The target was a DUF1801 domain-containing protein from the Bacteroidota/Chlorobiota group, or possibly one domain of it: MPLSKRMPAAARQLESKRTGTFDDLLRQRPPELQEIALRLRALVWAAFPKSQETIWPTGWRMALYKEHAETCGIQVNNGYCNLYFMRGAELPDPDGLLVGTGKKIRHVKVRSIEELEQLSPLLKKLLRQAKKLAKGKEG

The starting binder was a 116-residue nanobody (VHH): QVQLQESGGGLVQAGGSLRLSCAASGNTIEDFAVGWYRQAPGKEREFVAGILLSTTNYADSVKGRFTISRDNAKNTVYLQMNSLKPEDTAVYYCAAYDFDREAWYWGQGTQVTVSS

The predicted pose of the binder on its target:
Amino acid sequence: MPLSKRMPAAARQLESKRTGTFDDLLRQRPPELQEIALRLRALVWAAFPKSQETIWPTGWRMALYKEHAETCGIQVNNGYCNLYFMRGAELPDPDGLLVGTGKKIRHVKVRSIEELEQLSPLLKKLLRQAKKLAKGKEG
Amino acid sequence: QVQLQESGGGLVQAGGSLRLSCAASGNTIEDFAVGWYRQAPGKEREFVAGILLSTTNYADSVKGRFTISRDNAKNTVYLQMNSLKPEDTAVYYCAAYDFDREAWYWGQGTQVTVSS
Repeated sequence: MPLSKRMPAAARQLESKRTGTFDDLLRQRPPELQEIALRLRALVWAAFPKSQETIWPTGWRMALYKEHAETCGIQVNNGYCNLYFMRGAELPDPDGLLVGTGKKIRHVKVRSIEELEQLSPLLKKLLRQAKKLAKGKEG
Repeated sequence: QVQLQESGGGLVQAGGSLRLSCAASGNTIEDFAVGWYRQAPGKEREFVAGILLSTTNYADSVKGRFTISRDNAKNTVYLQMNSLKPEDTAVYYCAAYDFDREAWYWGQGTQVTVSS
């Protein structure tokens, strides 16, 4: 259900001109999941500072990041956040963090702040490899 | 280009079940984000359920009653709808998002009518 149906007419006109914000993904989520999503976003932006962020605030509840090509996605789910690597199948994964069976996409699941803190150094390594891979395709 | 064809809609009594199918042609959709949306008369289209790789997600209004699944060998996504209610009455659309092409593909929709 679009948020515009719950807002005054003037606010609805403004709402209809935007694609959604990262905060829309956090709406009605527990504080811990909001914090995980924000910290994953910070990690993604550190690796891809010029990326365009595209938001699906309903359904997929996903932020998609693009620098020439799609690089990462952050999905805020019930009970966890996923960090998607859109070319995850091509990434070195010596620590076995990446999950997925498709031809391209892999992800890392984060269920708590404690887990995120333990994973952060490894996620930074994966994001550096994803940036390296993305730069190899930059023309 | 991907073409999506929904099927399996119809008239069903409250408490009954239906299974919707979304068959894709033109390209494989196994790495696409795929979802079901619905639109009741006079209302905005709303998200129902989606599947991306091994991850599923549902609108709160259908959790526990609806199950989305896929058969990659058949290039098809399903929506099993159980314990149907009159408020589930809508046109149901399949949608797939192609990350490579940055494009959504929509089916023509299939009508689901739940009578009391």

The site spanned a largely helical stretch of the target from Arg6 to Arg18, strands bearing Trp56, Met62, Leu64 and Tyr84, and loops that included Trp60, Glu70 and Val99 to Ile105. Residues were numbered sequentially along each chain, without an antibody numbering scheme. All structures and changes in binding came from computation, and none was measured. Each step made one replacement in the current lead, the best design up to that point.

## Step 1: Asp31 to Thr

Replacing Asp31 with Thr in CDR1 brought a large improvement in predicted binding. The starting nanobody could not be placed on the target with confidence, whereas the variant took up a defined pose with Thr31 against target Ile105. Threonine is uncharged and carries a methyl group, so it plausibly suited this hydrophobic neighbour better than a carboxylate did. The variant became the current lead.

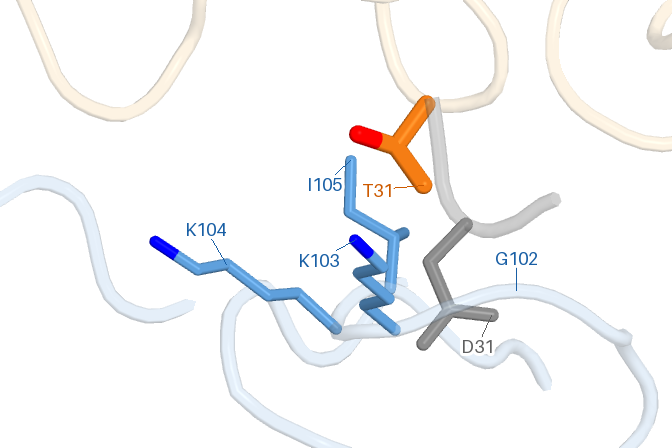
Asp31 to Thr beside target Lys103, Lys104 and Ile105, with the old side chain in gray, the new one in orange and target residues in blue. Each close-up shows one of several predicted models, with close polar atoms joined by dashes; a bond that most other predictions lack is treated as absent in the text.

## Step 2: Tyr97 to Gln

For the Tyr97 to Gln variant, predicted affinity declined sharply. In the current lead, this CDR3 tyrosine lay against target Trp56 and Glu70 and formed a hydrogen bond with the glutamate. Glutamine can donate hydrogen bonds but lacks the broad aromatic face and the reach of tyrosine, which may explain why no reliable pose emerged. Tyr97 was retained.

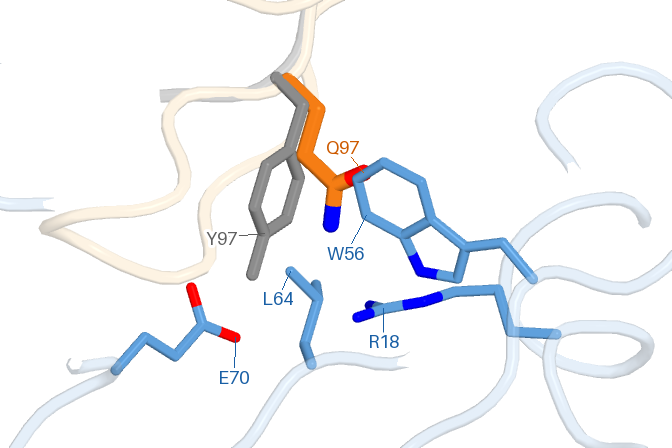
Tyr97 to Gln near target Trp56 and Glu70, with the variant overlaid on the earlier design's pose.

## Step 3: Leu53 to Phe

The Leu53 to Phe variant, altered in CDR2, was expected to bind far less tightly than the current lead. Leu53 had rested on target Tyr84, Ile105 and Arg106. Phe53 met target Met62, Tyr84, Met86 and Ile105, but with the nanobody docked differently. The rigid ring probably did not fit the original arrangement, and the replacement was discarded.

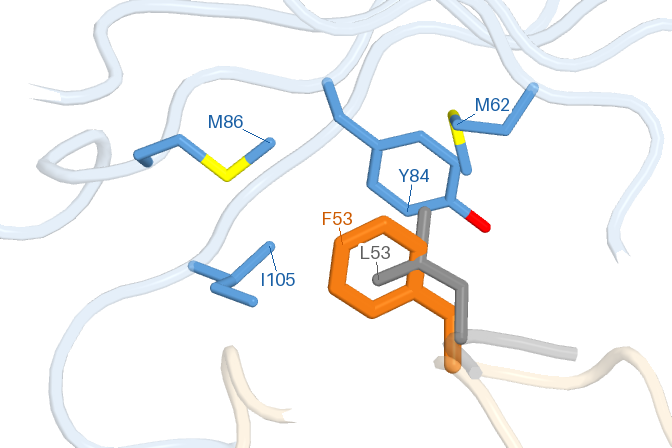
Leu53 to Phe among target Met62, Tyr84, Met86 and Ile105, with the old binder overlaid on the new pose.

## Step 4: Glu102 to Asn

Changing Glu102 to Asn in CDR3 produced no real shift in predicted binding. Glu102 formed a salt bridge with target Lys66 but also sat close to the like charge of target Glu70. Asparagine stayed against both residues and formed hydrogen bonds with them, so the lost attraction may have been offset by these bonds and by relief from repulsion. The current lead was unchanged.

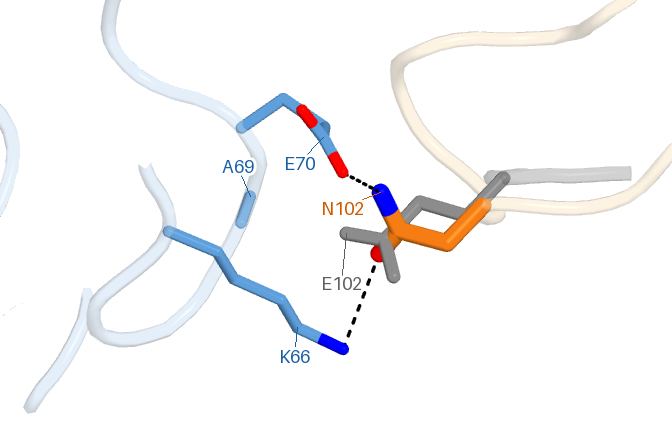
Glu102 to Asn beside target Lys66, Ala69 and Glu70.

## Step 5: Glu102 to Tyr

For the Glu102 to Tyr variant, computed affinity held about steady. Without the salt bridge or the repulsion, Tyr102 lay along target Lys66, Ala69 and Glu70 and made a hydrogen bond to the Glu70 backbone. Elsewhere, binder Ala33 gained contact with target Trp56, while binder Asp100 ceased to pack against target Lys104. The position evidently had room for a ring but drew no net benefit from it, and Glu102 stayed.

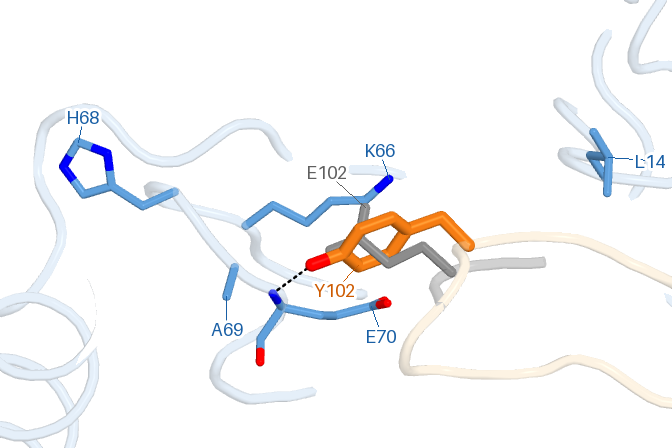
Tyr in place of Glu102, near target Lys66, His68, Ala69 and Glu70.

## Step 6: Tyr97 to Phe

With Tyr97 changed to Phe, the nanobody was predicted to bind much more weakly than the current lead, and its placement became uncertain. The ring that had met target Trp56 remained, and only the hydroxyl that bonded to target Glu70 was removed. Read alongside the glutamine variant, this suggested that the position needed a ring and a polar tip together. The tyrosine was kept.

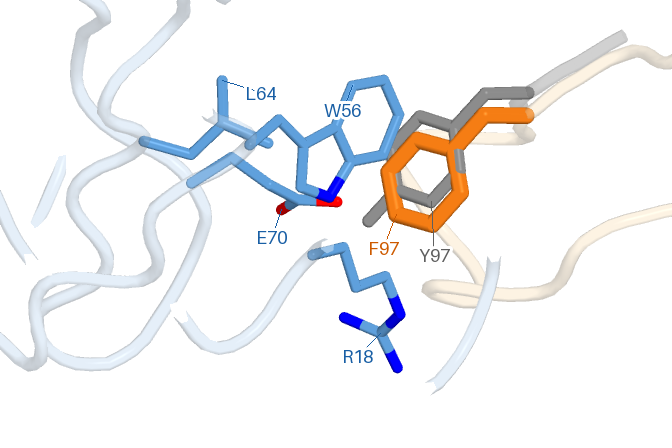
Tyr97 to Phe near target Arg18, Trp56, Leu64 and Glu70.

## Step 7: Phe99 to His

Replacing Phe99 with His in CDR3 led to a large decline in predicted binding. Phe99 occupied a hydrophobic patch formed by target Trp56, Leu64, Met86 and Ile105. Histidine is smaller and more polar, and these side chains offer its ring nitrogens little to bond with, which probably contributed to the loss of a dependable pose. The replacement was not adopted.

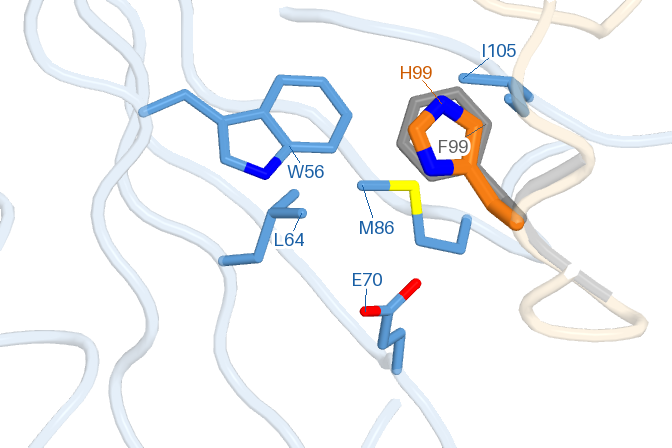
Phe99 to His among target Trp56, Leu64, Met86 and Ile105, with the variant overlaid on the earlier design's pose.

## Step 8: Leu53 to Tyr

For the Leu53 to Tyr variant, modelled affinity fell steeply. No trustworthy arrangement took the place of the one in which leucine touched target Tyr84, Ile105 and Arg106. As with phenylalanine, the likely difficulty was a bulky ring beside the target loop, and the added hydroxyl did not compensate. The current lead stood.

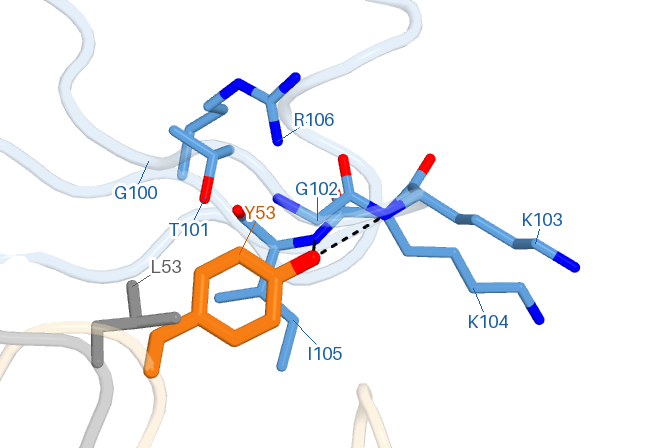
Leu53 to Tyr beside the target segment from Gly100 to Arg106.

## Step 9: Ala33 to Tyr

The Ala33 to Tyr variant, altered in CDR1, was expected to bind far less tightly than the current lead. The methyl group of Ala33 already reached target Trp60, so there was probably little space for a much larger side chain. The variant could not be positioned with confidence, and alanine was retained.

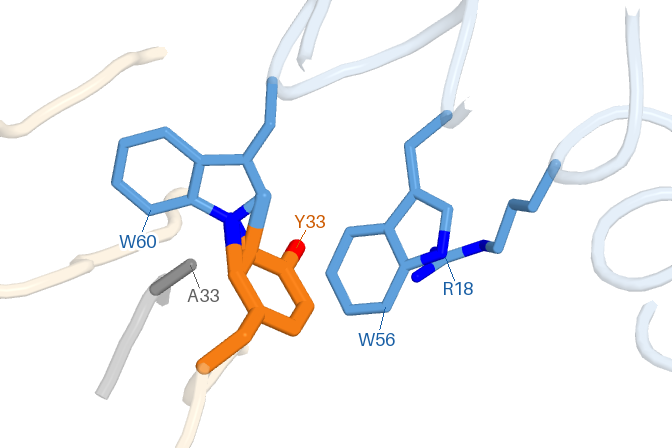
Ala33 to Tyr near target Arg18, Trp56 and Trp60.

## Step 10: Phe99 to Leu

Introducing Leu in place of Phe99 caused a large drop in predicted binding and left the pose unresolved. Leucine preserved the hydrophobic character suited to target Trp56, Leu64, Met86 and Ile105, but it is smaller than phenylalanine and is not flat. Hydrophobicity alone therefore seemed insufficient, and Phe99 stayed.

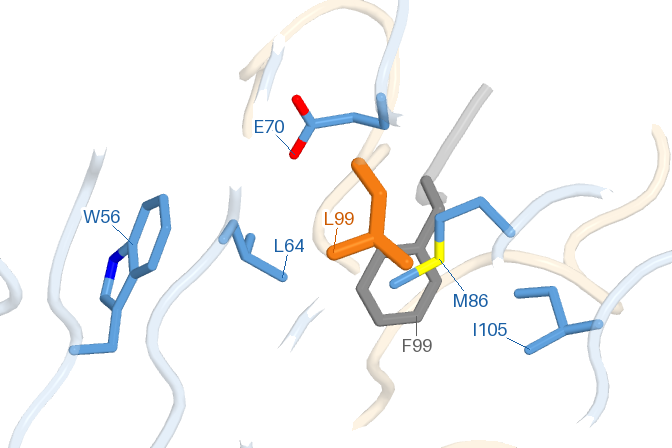
Phe99 to Leu among target Trp56, Leu64, Met86 and Ile105.

## Step 11: Phe99 to Lys

For the Phe99 to Lys variant, predicted affinity declined greatly, again without a reliable pose. Lysine substituted a flexible, charged chain for the ring that had filled the target's hydrophobic patch, where burying a charge would be costly. The histidine, leucine and lysine results together pointed to a need for a large, flat, nonpolar side chain. The variant was set aside.

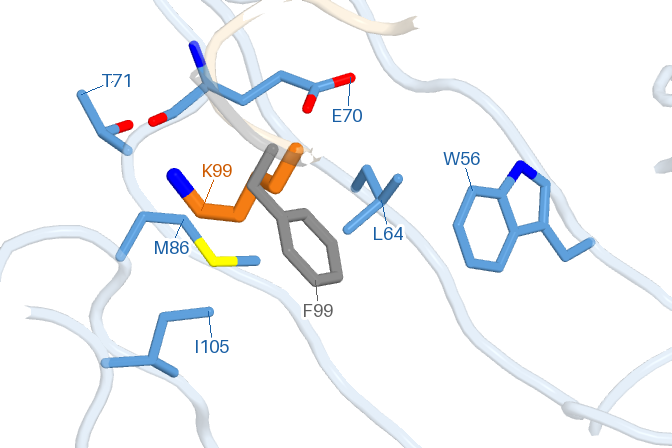
Phe99 to Lys near target Trp56, Leu64, Glu70 and Met86, with the variant overlaid on the earlier design's pose.

## Step 12: Asn57 to Thr

With Asn57 changed to Thr in CDR2, the nanobody was predicted to bind much more weakly than the current lead. The Asn57 amide had formed hydrogen bonds with target Gln75 and Asn77. Threonine is also polar, but its shorter, branched side chain probably could not reproduce that pairing of amides. No well-defined complex was obtained, and Asn57 was kept.

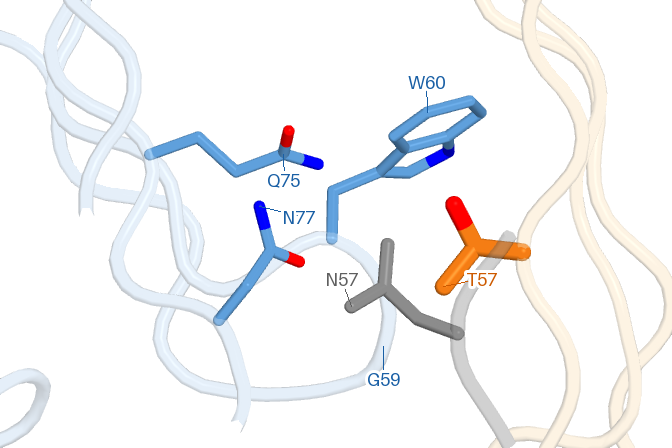
Asn57 to Thr near target Trp60, Gln75 and Asn77.

## Step 13: Leu53 to Asn

Replacing Leu53 with Asn brought an improvement in predicted binding. Asn53 gave up leucine's contacts with target Tyr84 and Arg106, remained against Ile105, and added hydrogen bonds to target His107 and the Val99 backbone. Similar to leucine in shape, it apparently fitted where the rings had not, while satisfying polar groups that leucine could not.

CDR1 contacts also changed. Binder Glu30 came against target Lys103 and formed a hydrogen bond with its backbone, and binder Thr31 moved from target Ile105 to Lys104, against which binder Asp100 no longer packed. This variant became the current lead, carrying Thr31 and Asn53.

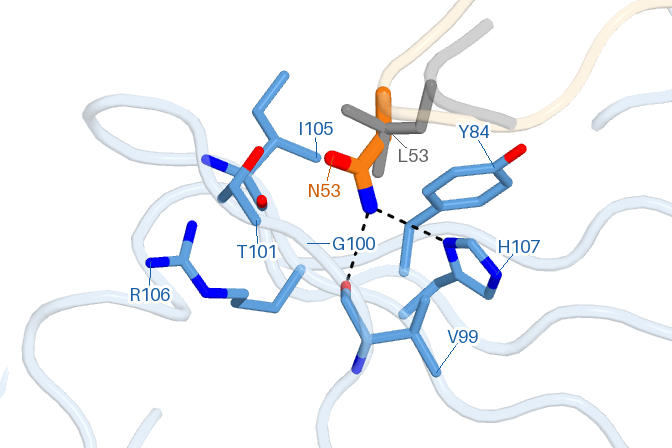
Leu53 to Asn among target Tyr84, Val99, Ile105 and His107.

## Step 14: Glu102 to Arg

For the Glu102 to Arg variant, computed affinity was essentially unchanged. Arg102 touched target Lys66, now as a like charge, and lost contact with target Glu70. Binder Arg45, in the framework, also lost its backbone hydrogen bonds to target Ala10 and Gln13 and its packing on Gln13. The contacts did not explain why these losses cost so little, although the result agreed with the earlier tolerance at position 102. The glutamate was retained.

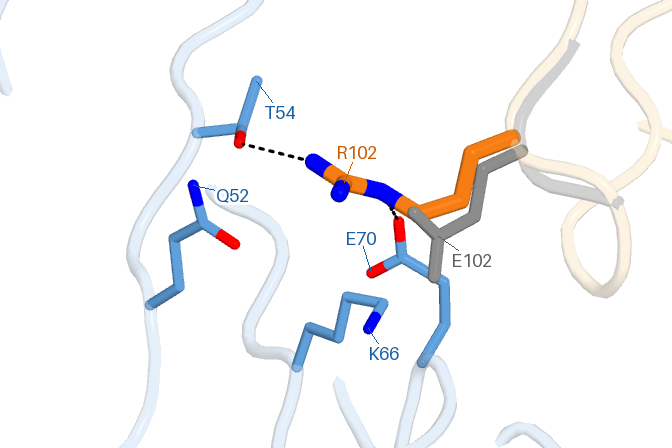
Glu102 to Arg near target Thr54, Lys66 and Glu70.

## Step 15: Asn53 to Thr

The Asn53 to Thr variant was expected to bind less tightly than the current lead. Thr53 still touched target Ile105, but the hydrogen bonds to target Val99 and His107 disappeared. In the binder framework, Arg45 lost its hold on target Gln13, and Tyr93 left target Ala10. A small polar residue was apparently not enough without the reach of the amide, and Asn53 stayed.

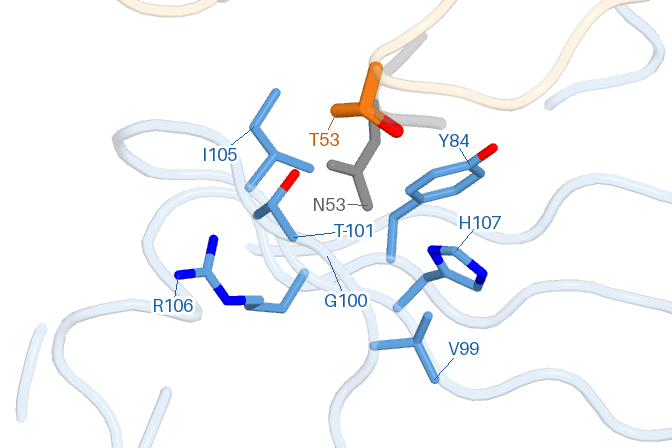
Asn53 to Thr among target Val99, Ile105 and His107.

## Step 16: Leu52 to Glu

Changing Leu52 to Glu in CDR2 produced a large decline in predicted binding. Leu52 had lain against target Met62 and Tyr84, a mostly nonpolar surface likely to disfavour a buried carboxylate. The nanobody adopted another pose, in which Glu52 only grazed target Met1. The replacement was discarded.

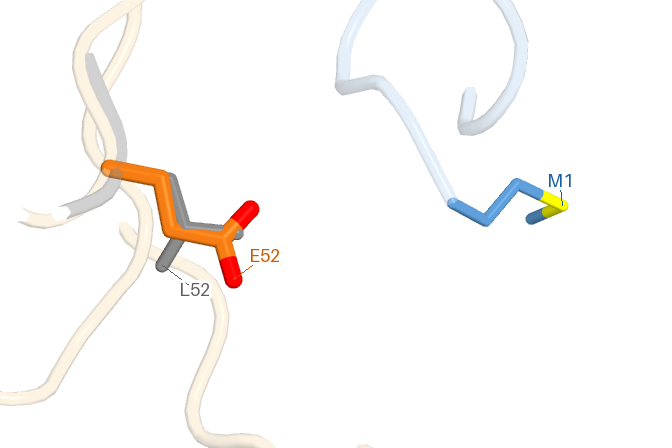
Leu52 to Glu with target Met1, showing the old binder overlaid on the new pose.

## The resulting design and the target's preferences

The best design overall combined Asp31 to Thr with Leu53 to Asn. It had a confidently modelled interface and was predicted to bind far better than the starting nanobody.

Its sequence was: QVQLQESGGGLVQAGGSLRLSCAASGNTIETFAVGWYRQAPGKEREFVAGILNSTTNYADSVKGRFTISRDNAKNTVYLQMNSLKPEDTAVYYCAAYDFDREAWYWGQGTQVTVSS

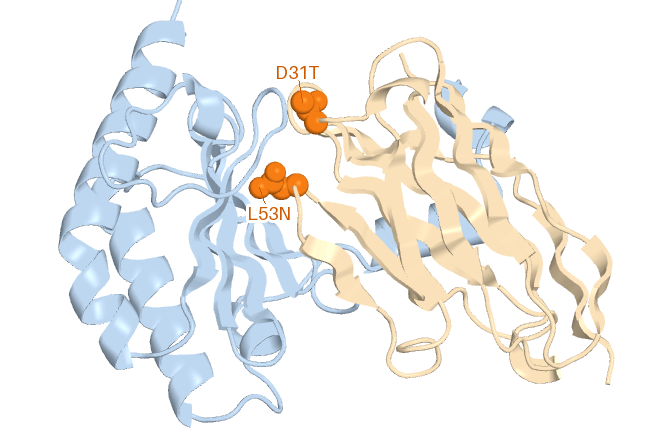
The whole final complex, with the target in pale blue, the binder in pale orange and the side chains that differ from the start as orange spheres.

The predictions favoured a closely fitted hydrophobic centre. On the binder, this meant the nonpolar ring of Phe99 against target Trp56, Leu64, Met86 and Ile105, a hydrophobic Leu52 on target Met62 and Tyr84, and a small Ala33 beside target Trp56 and Trp60. Binder Trp104 and the framework residues Tyr37, Phe47, Tyr93 and Trp106 extended the contact across target Trp60 and the N-terminal helical region, although none of them was varied.

Around this centre, the models favoured polar groups of the appropriate reach: the hydroxyl-bearing ring of binder Tyr97 for target Glu70, the amide of Asn57 for target Gln75 and Asn77, and the amide of Asn53 for target Val99 and His107. Uncharged threonine was preferred to aspartate at binder position 31, whereas position 102 accepted acidic, basic, amide and aromatic side chains about equally. The changes to avoid, according to these predictions, were bulky rings at positions 33 and 53, charge at 52 and 99, smaller substitutes for Phe99, threonine in place of either CDR2 asparagine, and loss of the ring or hydroxyl of Tyr97.